Biochemist: A tryptophan near the N-terminus marks one edge of the site on our target, a Tyr recombinase domain-containing protein from an Actinomycetes bacterium.

The target is: MTPPSWAGAVRSWLRPRSDAFAPRRPRRLPEAPKSEEVDAELAGLERDGPLGLRNRALGELVYSAGLRSREAVDLNLGDVDFEQELVHVRGKGGKERIVPLGEEAGLWLARYLHQARPELARGAENAFFLSARGRRLDTSTLRRLLPHPHRMRHAFATHLLEGGADLRTIQELLGHSSLSTTQVYSHVDGRRLRRVYDRSHPRS

The starting 77-residue minibinder is: MSTIFELLEILMEQASDENTSEIKEIADLIKDPTSADEFFEVLLRMMHILEQNGLKVSPELIKEFLTAFFSYEDELE

This is the structural model for those sequences.
């Protein structure tokens, strides 16, 4: 059998690693933070006043639900179901998903809503998270508030994997699955996702 | 950095002839991905092919894939 010609073409841009001469390590991609590092970063967000409480709640939610920066700023008051412990997330391309809300994030979101948001609100703003002027945050502001928000998504996925979640479930929770996700989140599917989440996520 | 490319090289060496066209498609996608959704699906397809060929896929290897994925996703932002 002749090797496929594509194998030679693909190898032209790959660099094989020599096992005999691997004493020098290439520069590594940034790893996900450990659970303890996430704990410290989230605790460091807590400050006195309504903006400090907002920032802590924002960080807890982004880590607990694996939100993109845009998804977090686009979150509206009706998107969080405290009774069912779920977050309704609108993603890229009009895709929607439902993510379990971890217990810790739920507590911080409730404190924000009760104690901070009323001090920030200026009229009929539907955004969940408000700026100091009572308006919806933009993504550039969120990125200043949370150092590398993508680190929190990476931690979310990695910690779920370490807790035993399968990769297909992680794909769904991250919003990288097919467009039919809204119809897939029936009561049966929601209970499956909740069970995997509760067994797997450190903030469950 | 090299983990996803090392895995692609293992696929090219270990997979049976029936996987050839899928491995070629995967290689093209890794070189020039069009979306994060597509890249994540590539990771799942690679895992599946390895398991079909009797290779164990460890959580450590999957964590390295997630690291590569989130580096790629971050660049799309």
């Amino acid at each position: 059998m002749t090797p496929p010609s594509w194998a030679g073409a693909v190898r032209s841009w790959l660099r094989p690693r020599s096992d005999a001469f691997a004493p020098r390590r290439p520069r590594r991609l940034p790893e996900a933070p450990k659970s303890e590092e996430v704990d410290a970063e989230l605790a460091g967000l807590e400050r006195d006043g309504p903006l400090g409480l907002r920032n802590r709640a924002l960080g807890e939610l982004v880590y607990s639900a694996g939100l993109r920066s845009r998804e977090a700023v686009d979150l509206n008051l009706g998107d969080v179901d405290f009774e069912q412990e779920l977050v309704h997330v609108r993603g890229k391309g009009g895709k929607e998903r439902i993510v379990p809300l971890g217990e810790e994030a739920g507590l911080w979101l409730a404190r924000y809503l009760h104690q901070a948001r009323p001090e920030l609100a200026r009229g009929a703003e539907n955004a969940f998270f408000l700026s100091a002027r009572g308006r919806r945050l933009d993504t550039s502001t969120l990125r200043r508030l949370l150092p590398h928000p993508h680190r929190m998504r990476h931690a979310f996925a990695t910690h779920l994997l370490e807790g035993g979640a399968d990769l297909r479930t992680i794909q769904e929770l991250l919003g990288h699955s097919s467009l039919s996700t809204t119809q897939v989140y029936s009561h049966v599917d929601g209970r499956r996702l909740r069970r995997v989440y509760d067994r797997s996520h450190p903030r469950s | 950095m090299s983990t996803i490319f090392e895995l692609l090289e293992i696929l090219m060496e270990q997979a049976s002839d029936e996987n050839t066209s899928e491995i070629k498609e995967i290689a093209d996608l890794i070189k020039d991905p069009t979306s994060a959704d597509e890249f994540f699906e590539v990771l799942l397809r690679m895992m599946h092919i390895l398991e079909q060929n009797g290779l164990k896929v460890s959580p450590e290897l999957i964590k390295e894939f997630l690291t590569a994925f989130f580096s790629y996703e971050d660049e799309l932002e």

Structural biologist: Every structure here is modelled, and every binding outcome is predicted from those models, not measured. Each step mutates the best binder so far, the parent sequence.

Biochemist: First comes K31N+I62L+D74E. Binder Lys31 has no steady partner, Ile62 touches target Leu161 and Leu167, and Asp74 touches target His150. Upgrade or downgrade?

Structural biologist: A predicted upgrade, carried forward. The pose shifts, and Asn31 hydrogen-bonds to the backbone of target Trp13 and Arg15, while Leu62 and Glu74 keep the old partners. The added bonds may help, but no mutation is isolated.

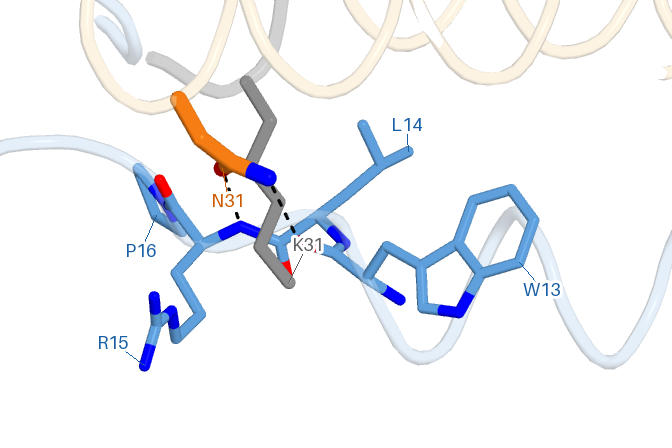
K31N beside target Trp13 and Arg15, with the old side chain gray, the new orange and the target blue. Dashes in these pictures mark polar contacts in a single prediction; only those that persist from model to model count as bonds in the text.

Biochemist: In L7T+D17E+N31R, Leu7 lacks steady contacts, Asp17 hydrogen-bonds to target Trp6, and Asn31 has those backbone bonds. Stronger or weaker?

Structural biologist: Stronger, by prediction, so it becomes the parent sequence. Arg31 lies against target Trp13 and Phe21, while Thr7 and Glu17 have no steady partners. Aromatic packing may offset Arg31's closeness to the target's positive Arg17.

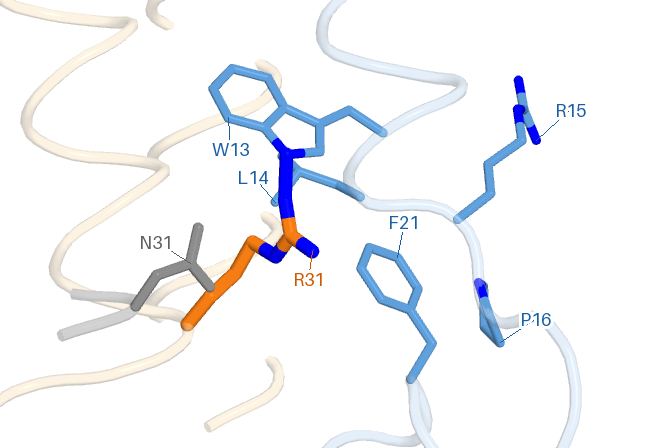
N31R beside target Trp13 and Phe21.

Biochemist: N19F+R31N+P59K replaces that arginine, the unengaged Asn19, and Pro59, which grazes target Leu161. How does it rank?

Structural biologist: Above the parent sequence in the predictions, and all three stay. Lys59 hydrogen-bonds to the backbone of target Glu162, a plausible gain, since Asn31 makes only glancing contacts and Phe19 no steady ones.

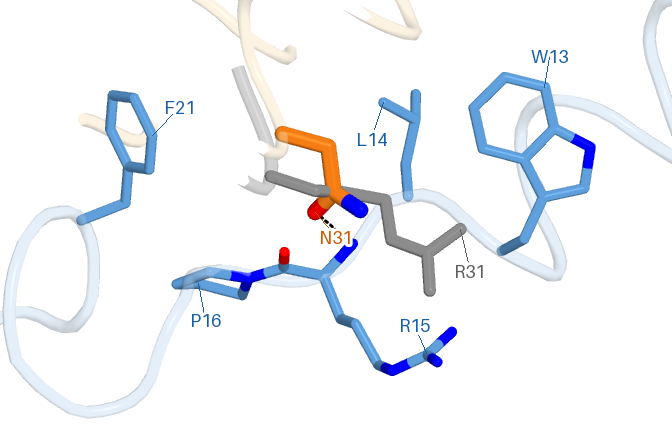
R31N beside target Trp13 and Leu14.

Biochemist: E75I removes a salt bridge to target Arg24. Does binding get worse or better?

Structural biologist: Most likely better, the model says, and it is kept. Ile75 only brushes target Arg25, while binder Glu9 gains a salt bridge to target Arg11. The local contacts don't explain the improvement.

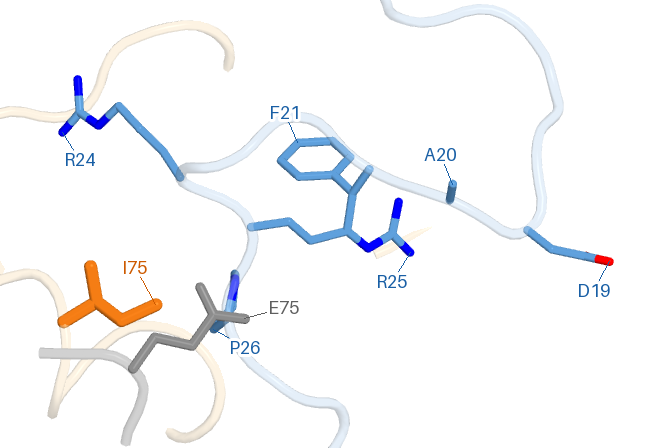
E75I beside target Arg24 and Arg25.

Biochemist: S71E replaces a serine that just reaches target Leu29. Is that an upgrade or a downgrade?

Structural biologist: Neither; a predicted sideways move, so the parent sequence stands. Glu71 meets target Pro26, Arg28 and Leu29, bonding to the latter's backbone. The cost of stripping water from a carboxylate may cancel the gain.

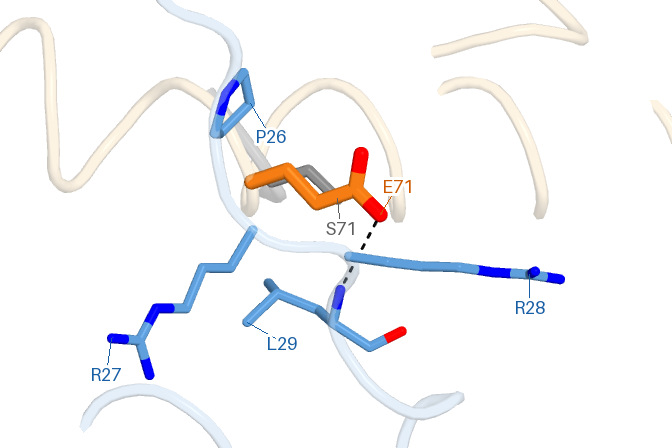
S71E beside target Pro26, Arg28 and Leu29.

Biochemist: F40L changes a ring resting on target Leu167 and Gln171. A stronger or weaker binder?

Structural biologist: Weaker in the model, and dropped. Leu40 touches target Gln171 and His176 but loses Leu167, suggesting that this hydrophobic patch needs the ring's reach.

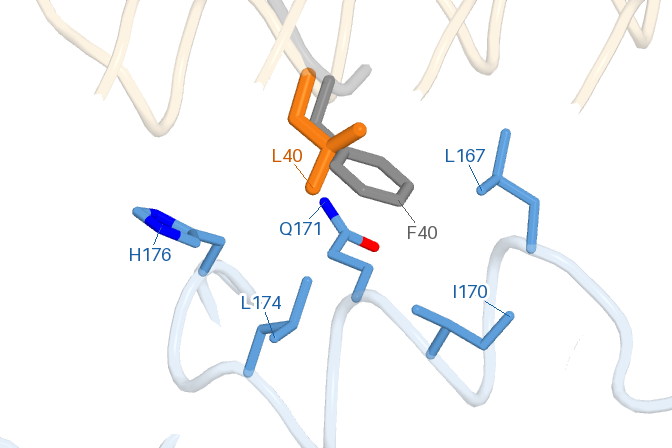
F40L beside target Leu167, Gln171 and His176.

Biochemist: Next is E9Y+Y72P+E73D. Glu9 pairs with target Arg11, Tyr72 skims target Phe21, and Glu73 bonds to target His150, Arg153 and His176. Where does it rank?

Structural biologist: Below the parent sequence, as computed. The pose moves, Tyr9 touches target Arg11 without a salt bridge, and Asp73 merely grazes target His150. Aspartate may be too short, and proline probably distorts the binder's fourth helix.

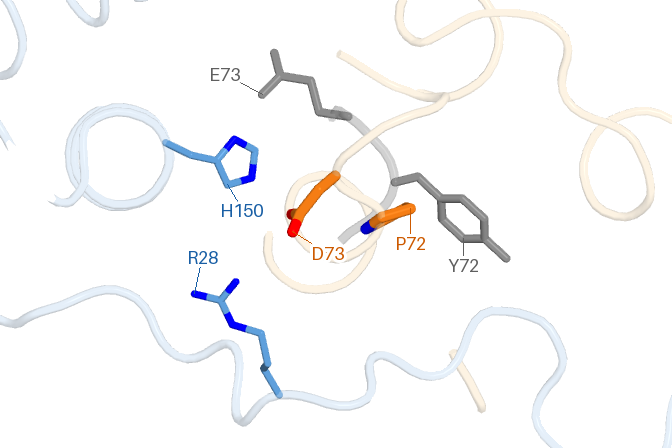
E73D and Y72P near target Arg28 and His150, with the old binder laid onto the new pose.

Biochemist: In E41D+L44F+F70Y, Glu41 bonds to target Arg168 and Gln171, and Leu44 contacts target Leu167 and Arg168. Phe70 sits among target His150, Arg153, His154, Ala157 and Leu174. Worse or better?

Structural biologist: Far worse, by prediction. The binder cannot be placed reliably, so there are no contacts to show which mutation is responsible.

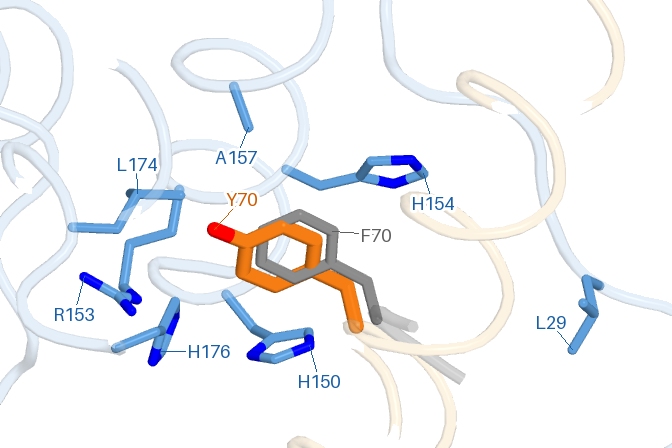
F70Y beside target His154, Ala157 and Leu174.

Biochemist: F70E alone changes the ring in that same pocket. Upgrade or downgrade?

Structural biologist: A large predicted downgrade, again without a trustworthy pose. Losing the ring and bringing a charge toward target Ala157 and Leu174 probably removes a hydrophobic anchor.

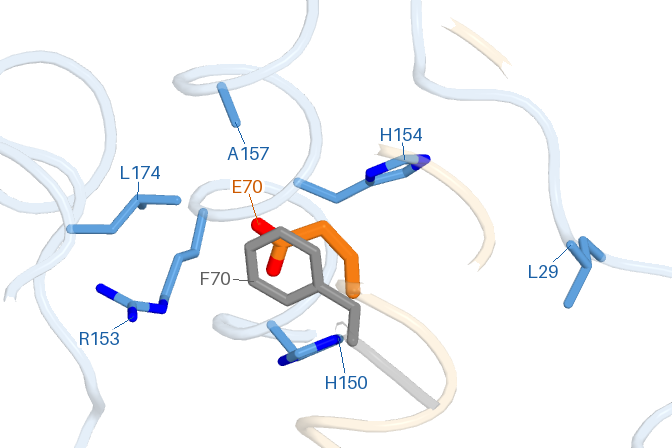
F70E beside target Arg153, Ala157 and Leu174.

Biochemist: F5N, in the first helix, replaces a ring touching target Leu14. Stronger or weaker?

Structural biologist: Neither; it is modelled about on par and not kept. Asn5 still reaches target Leu14, so that contact seems not to require a ring.

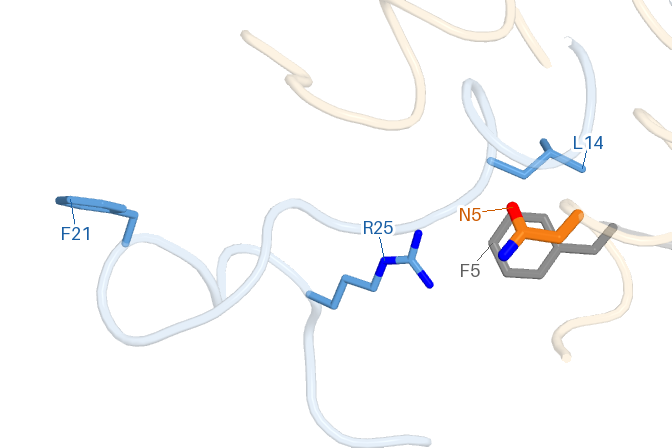
F5N beside target Leu14 and Phe21.

Biochemist: T20M, in the second helix, replaces a threonine that touches and hydrogen-bonds to target Trp6. How should it rank?

Structural biologist: Predicted level with the parent sequence, which stays. Met20 lies against the tryptophan without the hydrogen bond, so packing may suffice here.

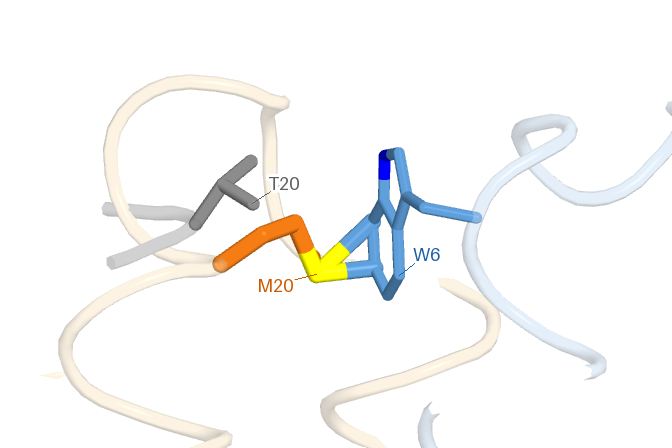
T20M beside target Trp6.

Biochemist: F5N+L62P+F70Y changes residues touching target Leu14, Leu161 and the Ala157 pocket, respectively. Does binding get worse or better?

Structural biologist: Much worse, the model suggests. Asn5 only grazes target Leu14, Pro62 meets target Leu161 and Leu167, and Tyr70 loses target His150 and Leu174. Since F5N alone is neutral, the likelier causes are a proline within a helix and a hydroxyl the pocket accommodates poorly.

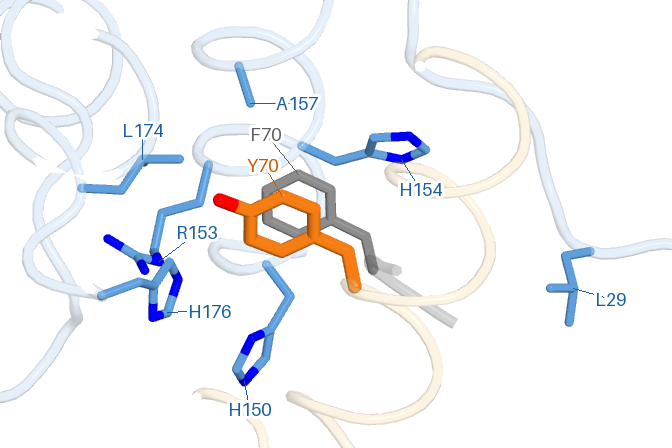
F70Y beside target His150, Ala157 and Leu174.

Biochemist: In A27I+P33M+F40L, Ala27 touches target Trp13, loop residue Pro33 has no steady partner, and Phe40 covers target Leu167 and Gln171. Upgrade or downgrade?

Structural biologist: A steep computed downgrade. Ile27 adds target Leu14, and Met33 reaches target Arg17 and Phe21. But Leu40 again misses target Leu167, and binder Asp37 loses its salt bridge to target Lys95. The additions apparently cannot repay these third-helix losses.

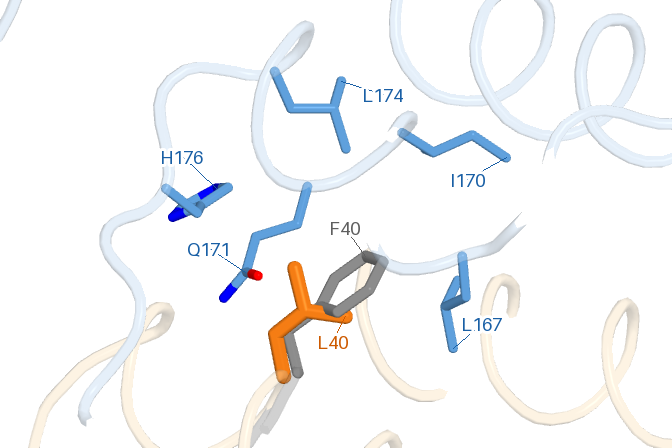
F40L near target Leu167 and Gln171.

Biochemist: L8N+F40L+E77A changes that phenylalanine along with Leu8, which touches target Leu14, and Glu77, which pairs with target Arg68. Stronger or weaker?

Structural biologist: Predicted to be far weaker. Asn8 and Ala77 hold no steady contacts, the pose shifts, and binder Met12 leaves target Trp6 and Val10. Loosening the first helix may compound the cost of F40L.

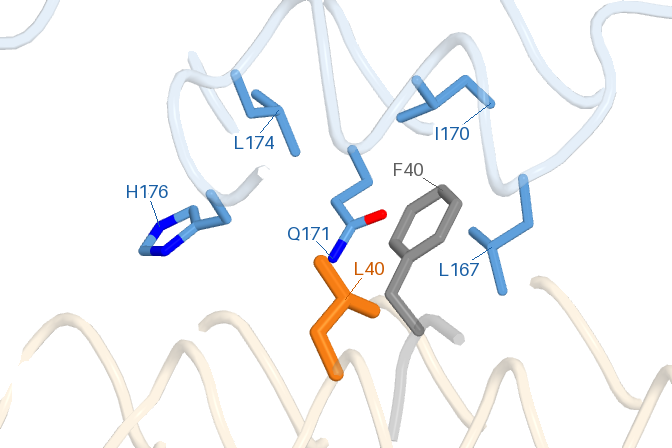
F40L near target Gln171 and His176.

Biochemist: I23A+F40L+E73I alters Phe40 again, plus Ile23 against target Trp6 and Glu73 in its polar network. Where does this step rank?

Structural biologist: Far below the parent sequence in the model. In a shifted pose, Ala23 keeps target Trp6, Leu40 touches only target His176, and Ile73 only target His150. Isoleucine cannot replace the carboxylate's bonds, and binder Asp37 and Glu41 lose their salt bridges, probably adding to the damage.

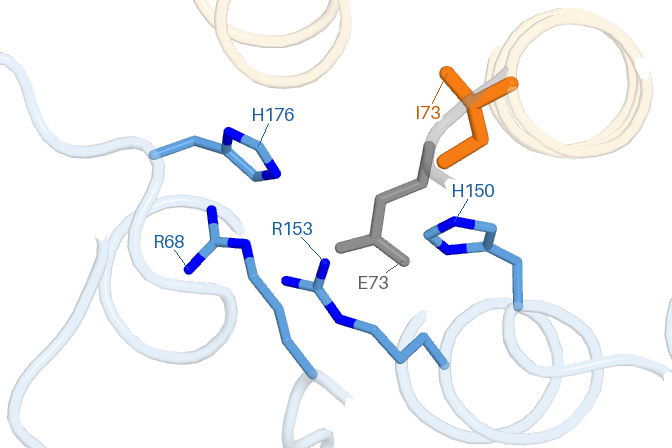
E73I beside target His150, Arg153 and His176.

Biochemist: F70R+S71E+Y72F changes the pocket ring and two neighbors that skim target Leu29 and Phe21. Worse or better?

Structural biologist: Far worse is the prediction, and no dependable pose emerges. S71E alone is neutral, so I suspect the charged Arg70, although it is not isolated.

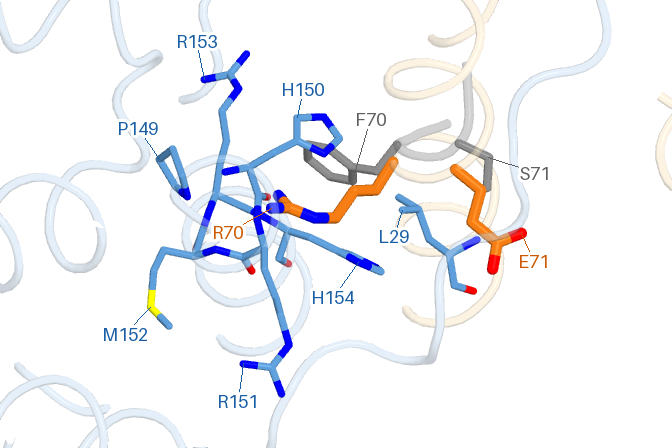
F70R and S71E near target Leu29, His150 and His154, with the variant laid onto the earlier design's pose.

Biochemist: In M12Y+K59H+L62F, Met12 rests on target Trp6 and Val10, Lys59 bonds to target Glu162, and Leu62 touches target Leu161. Upgrade or downgrade?

Structural biologist: A predicted downgrade. The pose changes, and His59 and Phe62 both contact target Leu161, but the backbone bond is gone and Tyr12 only brushes target Arg17. A rigid ring may fit poorly where flexible methionine nestles.

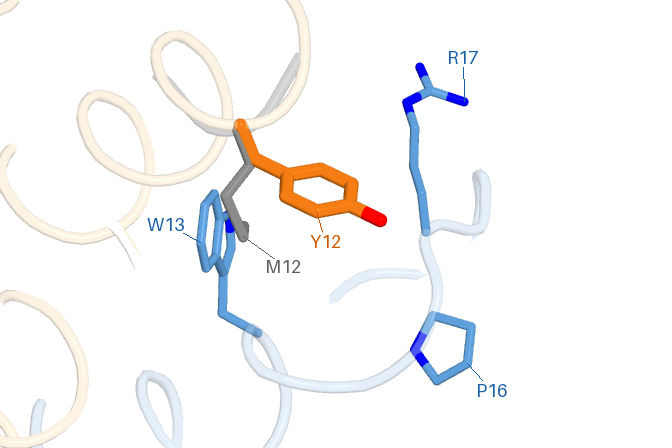
M12Y near target Trp13 and Arg17, with the old binder laid onto the new pose.

Biochemist: Which design is best overall?

Structural biologist: The one from the fourth step, predicted to bind far better than the start. It carries L7T+D17E+N19F+K31N+P59K+I62L+D74E+E75I.

Its sequence is: MSTIFETLEILMEQASEEFTSEIKEIADLINDPTSADEFFEVLLRMMHILEQNGLKVSKELLKEFLTAFFSYEEILE

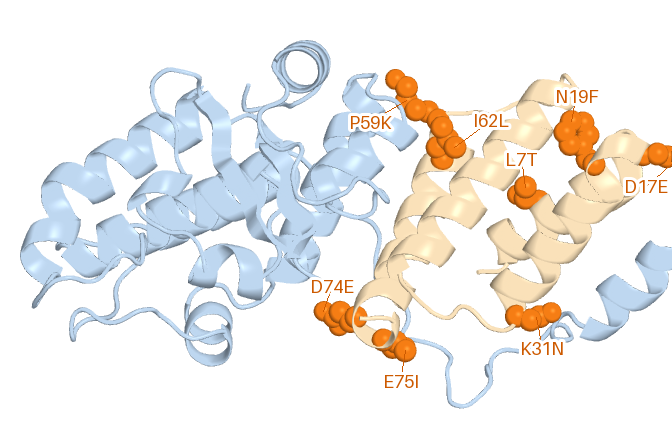
The final complex, with the target pale blue, the binder pale orange and side chains that differ from the start as orange spheres.

Biochemist: What does this target want from a binder?

Structural biologist: The predictions favor phenylalanine at binder position 70, against target Ala157 and Leu174, and at 40, against target Leu167. Single mutations support both.

With less direct evidence, they favor Glu73 reaching target His150, Arg153 and His176, and acids at 9, 37 and 41 facing target Arg11, Lys95 and Arg168. They also favor Met12 and Leu8 on the target's Trp6, Val10 and Leu14 patch, Leu62 on target Leu161, and Lys59 at the backbone of target Glu162.

Binder positions 5, 20 and 71 tolerate the single substitutions tried. Avoid charge at 70 and leucine at 40, and probably also tyrosine at 70, shorter or nonpolar side chains at 73, and proline inside the fourth helix. Extra contacts alone do not ensure better predicted binding.